# Substitutions in a nanobody designed against a Flavobacteriaceae antibiotic biosynthesis monooxygenase

Target, an antibiotic biosynthesis monooxygenase from a Flavobacteriaceae bacterium: MHILNITFSVDPSVEEGFVSAVQQQIIPKLDHKSSLLRIHSDANTHPTFGLQIEFDSSSAVRDFKNIGLESIYQQLHTPFPNKWVSFATELEKLIP

Starting nanobody (VHH): EVQLVESGGGLVQAGGSLRLSCVASGITISNHLMAWYRQPPGNERDWVATIGRSWTAYADSVKGRFTVSRDNAKNTLYLQMNSLEPEDTATYYCWDFRSDIWGQGTLVTVSS

Folding the sequences together gives this model.
Amino acid sequence: MHILNITFSVDPSVEEGFVSAVQQQIIPKLDHKSSLLRIHSDANTHPTFGLQIEFDSSSAVRDFKNIGLESIYQQLHTPFPNKWVSFATELEKLIP
Amino acid sequence: EVQLVESGGGLVQAGGSLRLSCVASGITISNHLMAWYRQPPGNERDWVATIGRSWTAYADSVKGRFTVSRDNAKNTLYLQMNSLEPEDTATYYCWDFRSDIWGQGTLVTVSS
Repeated sequence: MHILNITFSVDPSVEEGFVSAVQQQIIPKLDHKSSLLRIHSDANTHPTFGLQIEFDSSSAVRDFKNIGLESIYQQLHTPFPNKWVSFATELEKLIP
Repeated sequence: EVQLVESGGGLVQAGGSLRLSCVASGITISNHLMAWYRQPPGNERDWVATIGRSWTAYADSVKGRFTVSRDNAKNTLYLQMNSLEPEDTATYYCWDFRSDIWGQGTLVTVSS
């Protein structure tokens, strides 16, 4: 199993709205099992979250990154422009 | 079929107030994530405010002066604009997240 983890660092002023939009608007439209995690780290100065999306293969992750990832970013940009930054990391689950 | 129609724009002197309306048809906007944007003449669209079910967020430039609200019974989104400044001169657009539809805009001109 492969996981695309999208890390978001979010301006505190829009934190509640951002989390709500991901939970109520983004996740329900995904055709993949997904979860939203808060990331706790001493290094984080802003609220930080991981959106984890499950895939059957690395090729499915790459296909999603070409279209699906940009769609997520566009959907979050319009309600919260310039209030968050992100990066995506592909993870492989080694223990089933 | 699905439309958002803004109204309430016009000419107003600096320091004045206006209330913009965005009436939705073909969809029910109750509890929708929605936003107001504005496009100053010759410039790109700028974010103004976003409203969700139980929260609002504002651009720094309008915080304290503008209030976004919604009347679910009238299927209408509002933007109350107080203490208007010439820099607020723009065409104002509403947007709905679920349908990804924009209105056609309403022009606000603030004279000095």

The site combines helical target residues, including E16, G17, A21, Q25, Q75 and T78, with a loop carrying P79, F80, P81 and K83. In the starting design, binder Y37 and T50 hydrogen-bond to the backbone of target T78 and P79, respectively. Binder L33, W95, F97 and W102 gather around the same stretch, while binder W47 lies against target P81 and K83, and binder W55 covers target E16, G17 and F80.

All structures and effects on binding are computed, so they are plausible estimates rather than measurements. Numbering is sequential along each chain and follows no antibody scheme. Each variant is made from and compared with the working design, the best obtained up to that point.

## 1. F97R

F97R, in CDR3, gives a far poorer predicted binder. F97 rests against target Q25, Q75 and P79, whereas the arginine variant cannot be placed reliably on the target. These neighbours are uncharged, so burying a guanidinium group among them probably costs hydration with little in return. F97 stays.

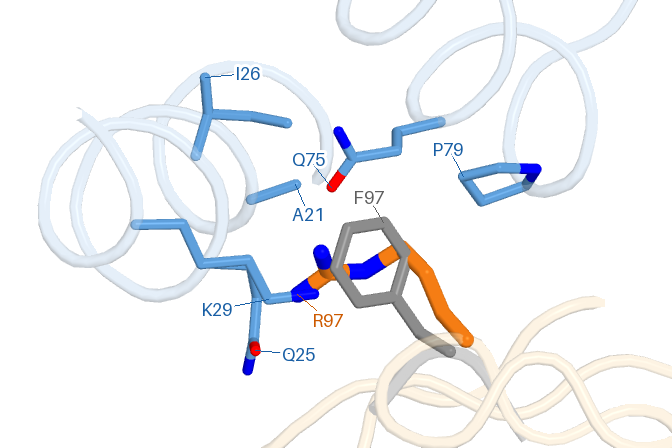
F97R laid onto the earlier design's pose, with the old side chain in gray, the new one in orange and target residues, including Q25, Q75 and P79, in blue. These views use one predicted model apiece and draw its polar contacts as dashes; the discussion ignores those that don't recur across predictions.

## 2. T50M

The CDR2 substitution T50M is predicted to be very harmful. T50 both touches target P79 and hydrogen-bonds to its backbone; with methionine, no dependable complex emerges. Methionine is longer and has no hydroxyl, so crowding, loss of the polar interaction or both may be responsible. The working design is unchanged.

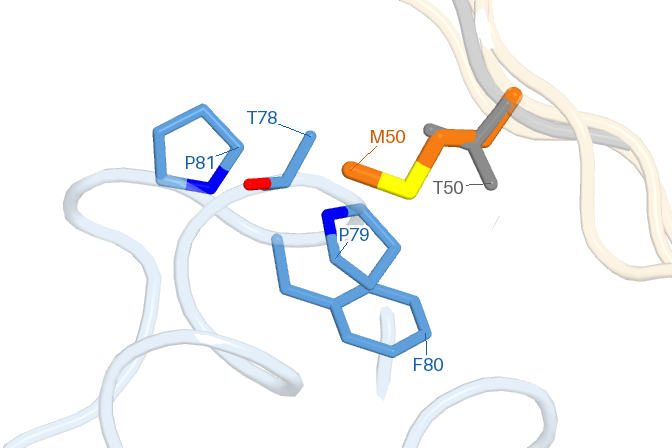
T50M superimposed on the earlier design's pose, beside target T78, P79, F80 and P81.

## 3. F97M

With F97M, the nanobody is predicted to bind more tightly, and this variant becomes the working design. M97 keeps the contacts with target Q25 and Q75 but loses the one with P79, so contacts alone do not explain the gain. A flexible, uncharged side chain may fit between the glutamines more comfortably than a rigid ring, without the burial cost of arginine.

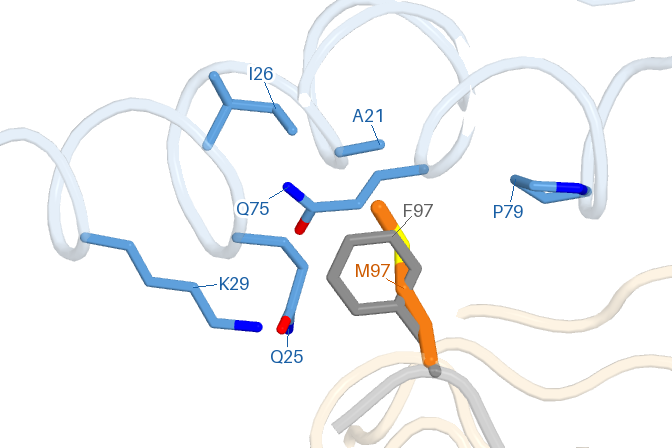
F97M among target A21, Q25, Q75 and P79.

## 4. N31D

N31D, in CDR1, is predicted to be harmless but brings no gain. Neither asparagine nor aspartate makes a lasting contact with the target, which suggests that the added negative charge stays in solvent. N31 is retained.

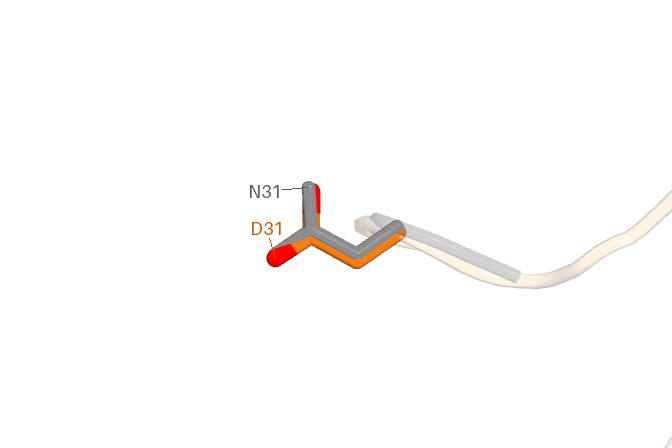
N31D, with no target residue close enough to be drawn.

## 5. R98Q

The CDR3 variant R98Q is about level with the working design by the score. Arginine only grazes target Q25 and K29, and glutamine does the same. Removing a positive charge near a lysine could relieve repulsion, but the approach seems too loose for that to matter. The substitution is not kept.

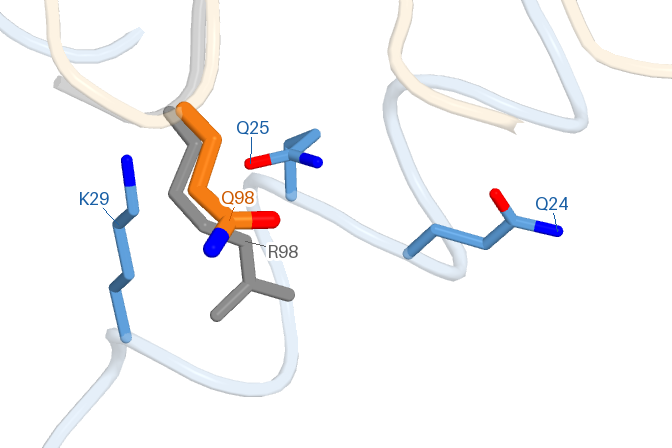
R98Q near target Q24, Q25 and K29.

## 6. A57K

A57K, in CDR2, is predicted to bind far more weakly and is dropped. A57 makes only glancing contact with target V14, and the lysine variant has no well-defined binding mode. A long, flexible chain ending in a charge may be hard to accommodate beside this nonpolar loop residue.

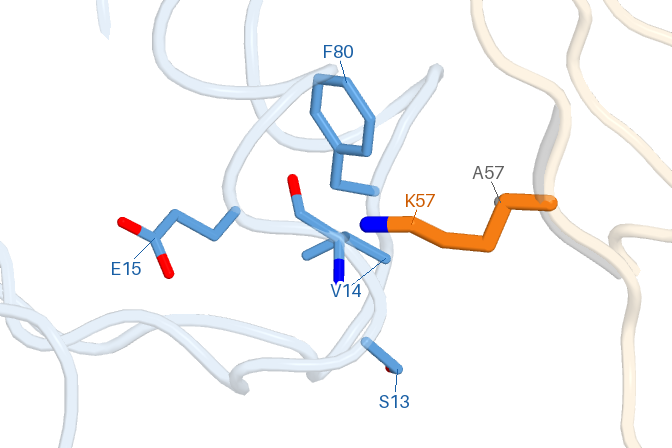
A57K laid onto the earlier design's pose, with target S13, V14, E15 and F80.

## 7. A57M

A57M is far inferior by the score, so A57 remains. The light touch of alanine on target V14 again gives way to an uncertain placement of the whole nanobody. Because methionine is neutral, charge cannot account for both losses at this position. The extended, unbranched shape that it shares with lysine is a possible cause.

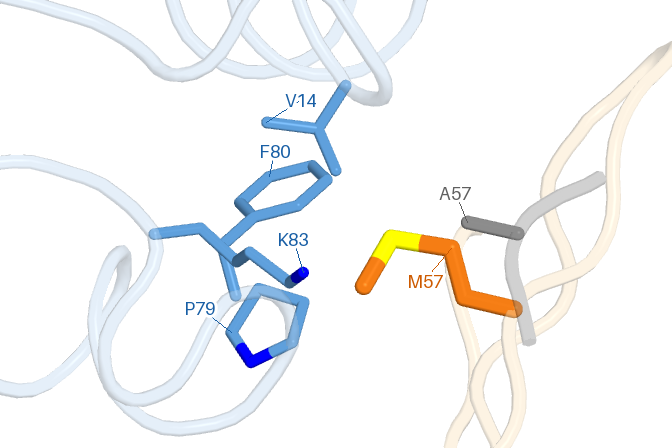
A57M with target V14, P79, F80 and K83.

## 8. W95Y

Changing the aromatic residue in CDR3 through W95Y yields a much poorer predicted binder. W95 lies against target T78 and P79 at the centre of the site, and with tyrosine the complex is no longer modelled with confidence. The broad indole probably provides nonpolar coverage that a smaller phenol ring cannot match. W95 is kept.

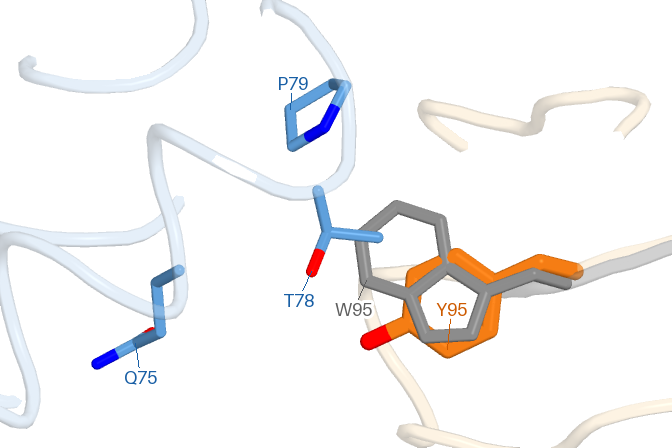
W95Y beside target Q75, T78 and P79.

## 9. L33Y

L33Y, in CDR1, is predicted to be strongly harmful and is discarded. In the working design, L33 nestles against target A21, P79 and F80, where helix and loop meet. The tyrosine variant finds no convincing position on the target, perhaps because this nonpolar space cannot take a large ring with a polar tip.

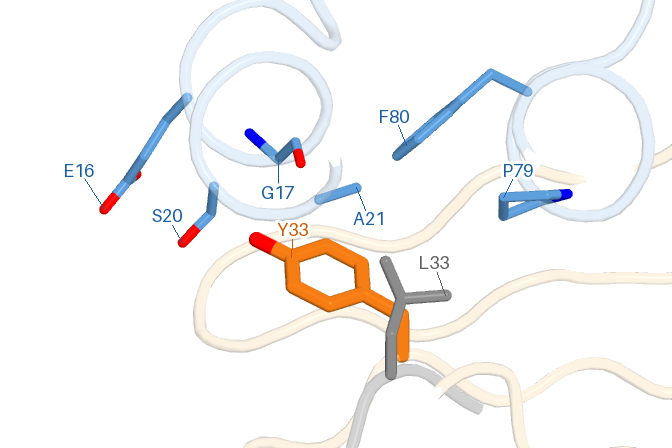
L33Y facing target G17, S20, A21, P79 and F80.

## 10. R98D

Predicted binding is essentially unchanged by R98D, which is not adopted. Arginine brushes target Q25 and K29, while aspartate brushes only Q25. Reversing the charge produces no salt bridge to the lysine, a reminder that a nearby opposite charge does not guarantee a useful pair.

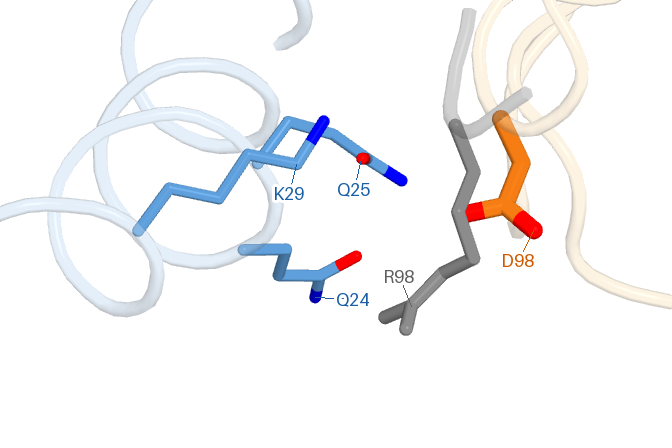
R98D alongside target Q24, Q25 and K29.

## 11. R98M

The R98M variant is predicted to bind more weakly, and R98 stays. In place of the faint contacts of arginine with target Q25 and K29, M98 forms a hydrogen bond to K29 through its own backbone. The contacts do not explain the loss, and an added hydrogen bond evidently need not improve a design.

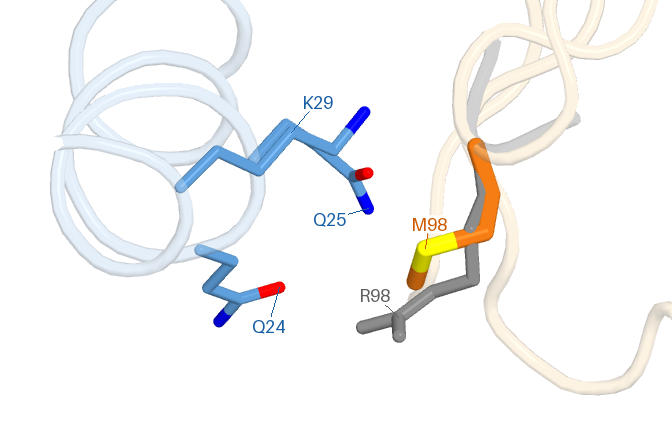
R98M next to target Q24, Q25 and K29.

## 12. R98G

R98G is neither superior nor inferior by the score. Glycine stays at the fringe of target Q25 and K29, just as arginine does. Since the whole side chain can go without a clear cost, it probably contributes little in this working design, which is left as it is.

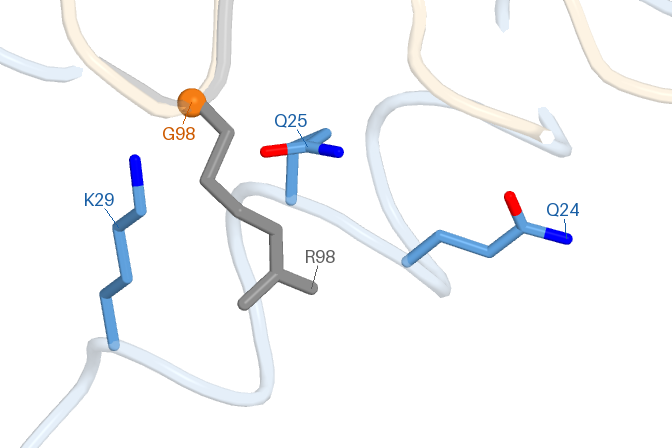
R98G with target Q24, Q25 and K29.

## 13. R98K

The conservative substitution R98K gives a comparable predicted binder and is not carried forward. Lysine preserves both the charge and the marginal contacts with target Q25 and K29. Positive, neutral and negative residues thus all appear acceptable here, with methionine an unexplained exception.

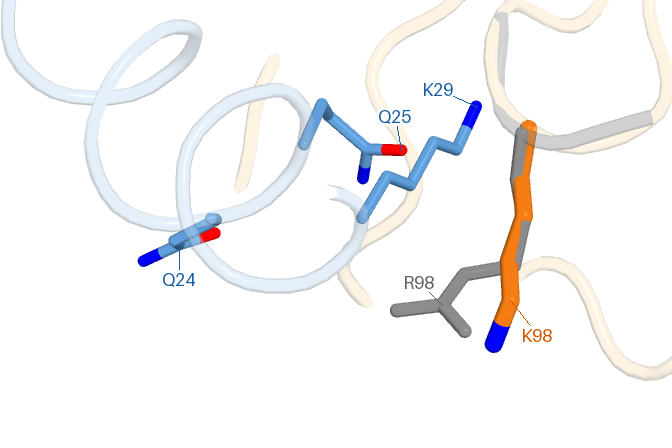
R98K close to target Q24, Q25 and K29.

## 14. A57H

A57H is predicted to be helpful and joins F97M in the working design. Where alanine scarcely reaches target V14, histidine sits against it and hydrogen-bonds to the backbone of target S13 and G17. The position therefore has room for a larger residue. A compact ring with hydrogen-bonding nitrogens seems to match this stretch of backbone in a way that the flexible lysine and methionine chains do not.

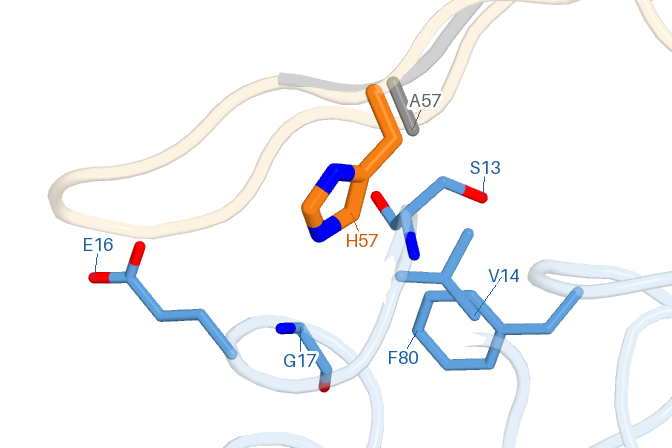
A57H among target S13, V14, G17 and F80.

## 15. W55F

W55F, in CDR2, is inferior by the score and is set aside. W55 spans target E16, G17, S20 and F80 and hydrogen-bonds to S20, whereas phenylalanine retains only G17 and F80. Binder H57 gains a contact with target F80, apparently too little to compensate. Both the breadth of the indole and its NH donor are likely to matter, although this variant cannot separate them.

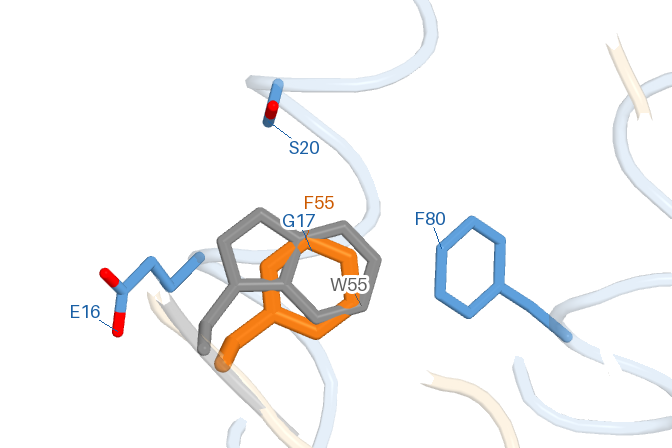
W55F against target E16, G17, S20 and F80.

## 16. H57F

H57F makes a poorer predicted binder, so histidine is retained. Phenylalanine keeps the contact with target V14 and also touches F80, but the hydrogen bonds to the backbone of target S13 and G17 disappear. A flat ring appears to fit here, and the advantage of histidine probably lies in its polar atoms.

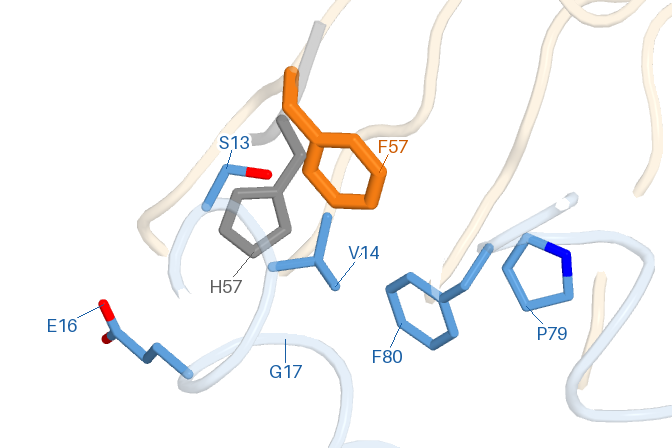
H57F with target S13, V14, G17 and F80.

## 17. L33I

With L33I, the nanobody is predicted to bind far more tightly, and the variant becomes the working design. Leucine contacts target A21, P79 and F80, while isoleucine lies against A21 and Q24 on the helix. Elsewhere, binder M97 now meets target P79, and binder R98 settles against target Q25. The two residues are isomers, so the gain points to shape: branching at the β-carbon may suit the helix surface and let CDR3 seat more closely.

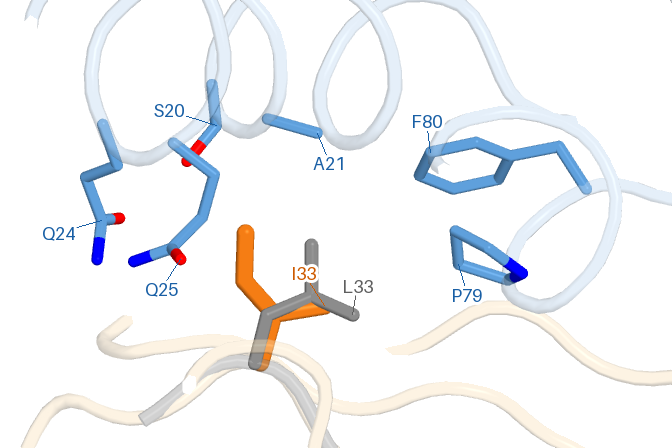
L33I beside target A21, Q24, Q25, P79 and F80.

## 18. I33Y

I33Y is far inferior by the score, and I33 stays. The fit of isoleucine against target A21 and Q24 is replaced by a complex too uncertain to interpret. Tyrosine fares badly whether it replaces leucine or isoleucine, which supports the inference that this position needs a compact aliphatic side chain.

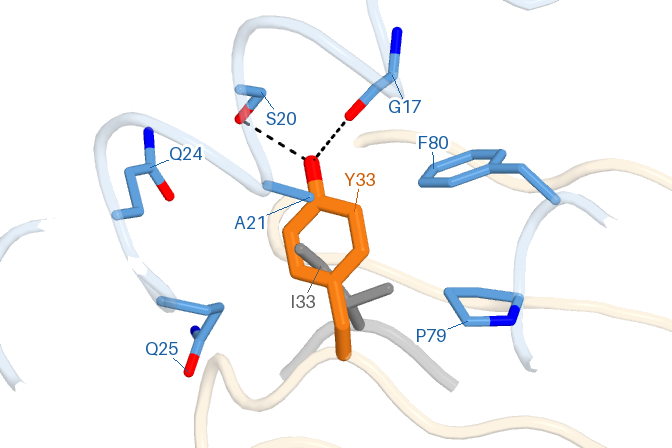
I33Y near target S20, A21, Q24, P79 and F80.

## Final design and the preferences of the target

The best design overall is L33I+A57H+F97M, a far better predicted binder than the starting nanobody, with a confidently modelled interface.

Final sequence: EVQLVESGGGLVQAGGSLRLSCVASGITISNHIMAWYRQPPGNERDWVATIGRSWTHYADSVKGRFTVSRDNAKNTLYLQMNSLEPEDTATYYCWDMRSDIWGQGTLVTVSS

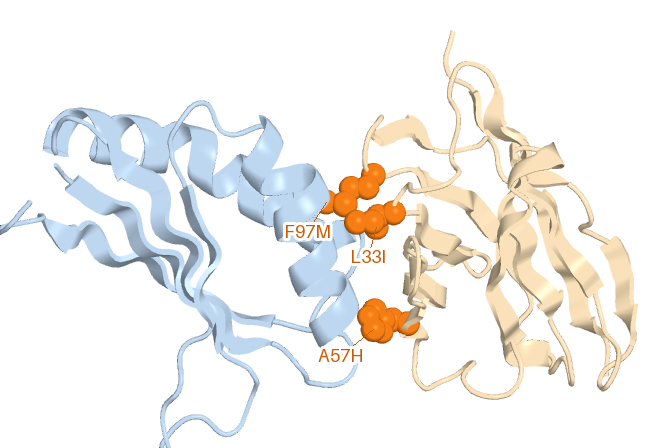
The whole final complex, with the target in pale blue, the binder in pale orange and the side chains changed by L33I+A57H+F97M as orange spheres.

The predictions favor a binder that encloses target T78 and P79 with uncharged side chains. Tryptophan is preferred to tyrosine at binder position 95, and the small, hydrogen-bonding threonine to methionine at 50. At 97, methionine is preferred to phenylalanine, and in the final design it reaches target A21, Q25, Q75 and P79. Binder framework residues Y37, W47 and W102 also line this region, although no variant tests them.

Along the target segment from S13 to Q25, the predictions favor a β-branched isoleucine at binder position 33, a tryptophan at 55 that can hydrogen-bond to target S20, and a histidine at 57 that engages the target backbone. Binder positions 31 and 98 tolerate changes of charge, but those variants precede the final design, in which the N31 backbone hydrogen-bonds to target Q24 and R98 rests on target Q25.

The choices most strongly disfavored in the binder are tyrosine at 33 or 95, methionine at 50, lysine or methionine at 57, and arginine at 97. Phenylalanine at 55 or 57 and methionine at 98 carry smaller but clear predicted costs.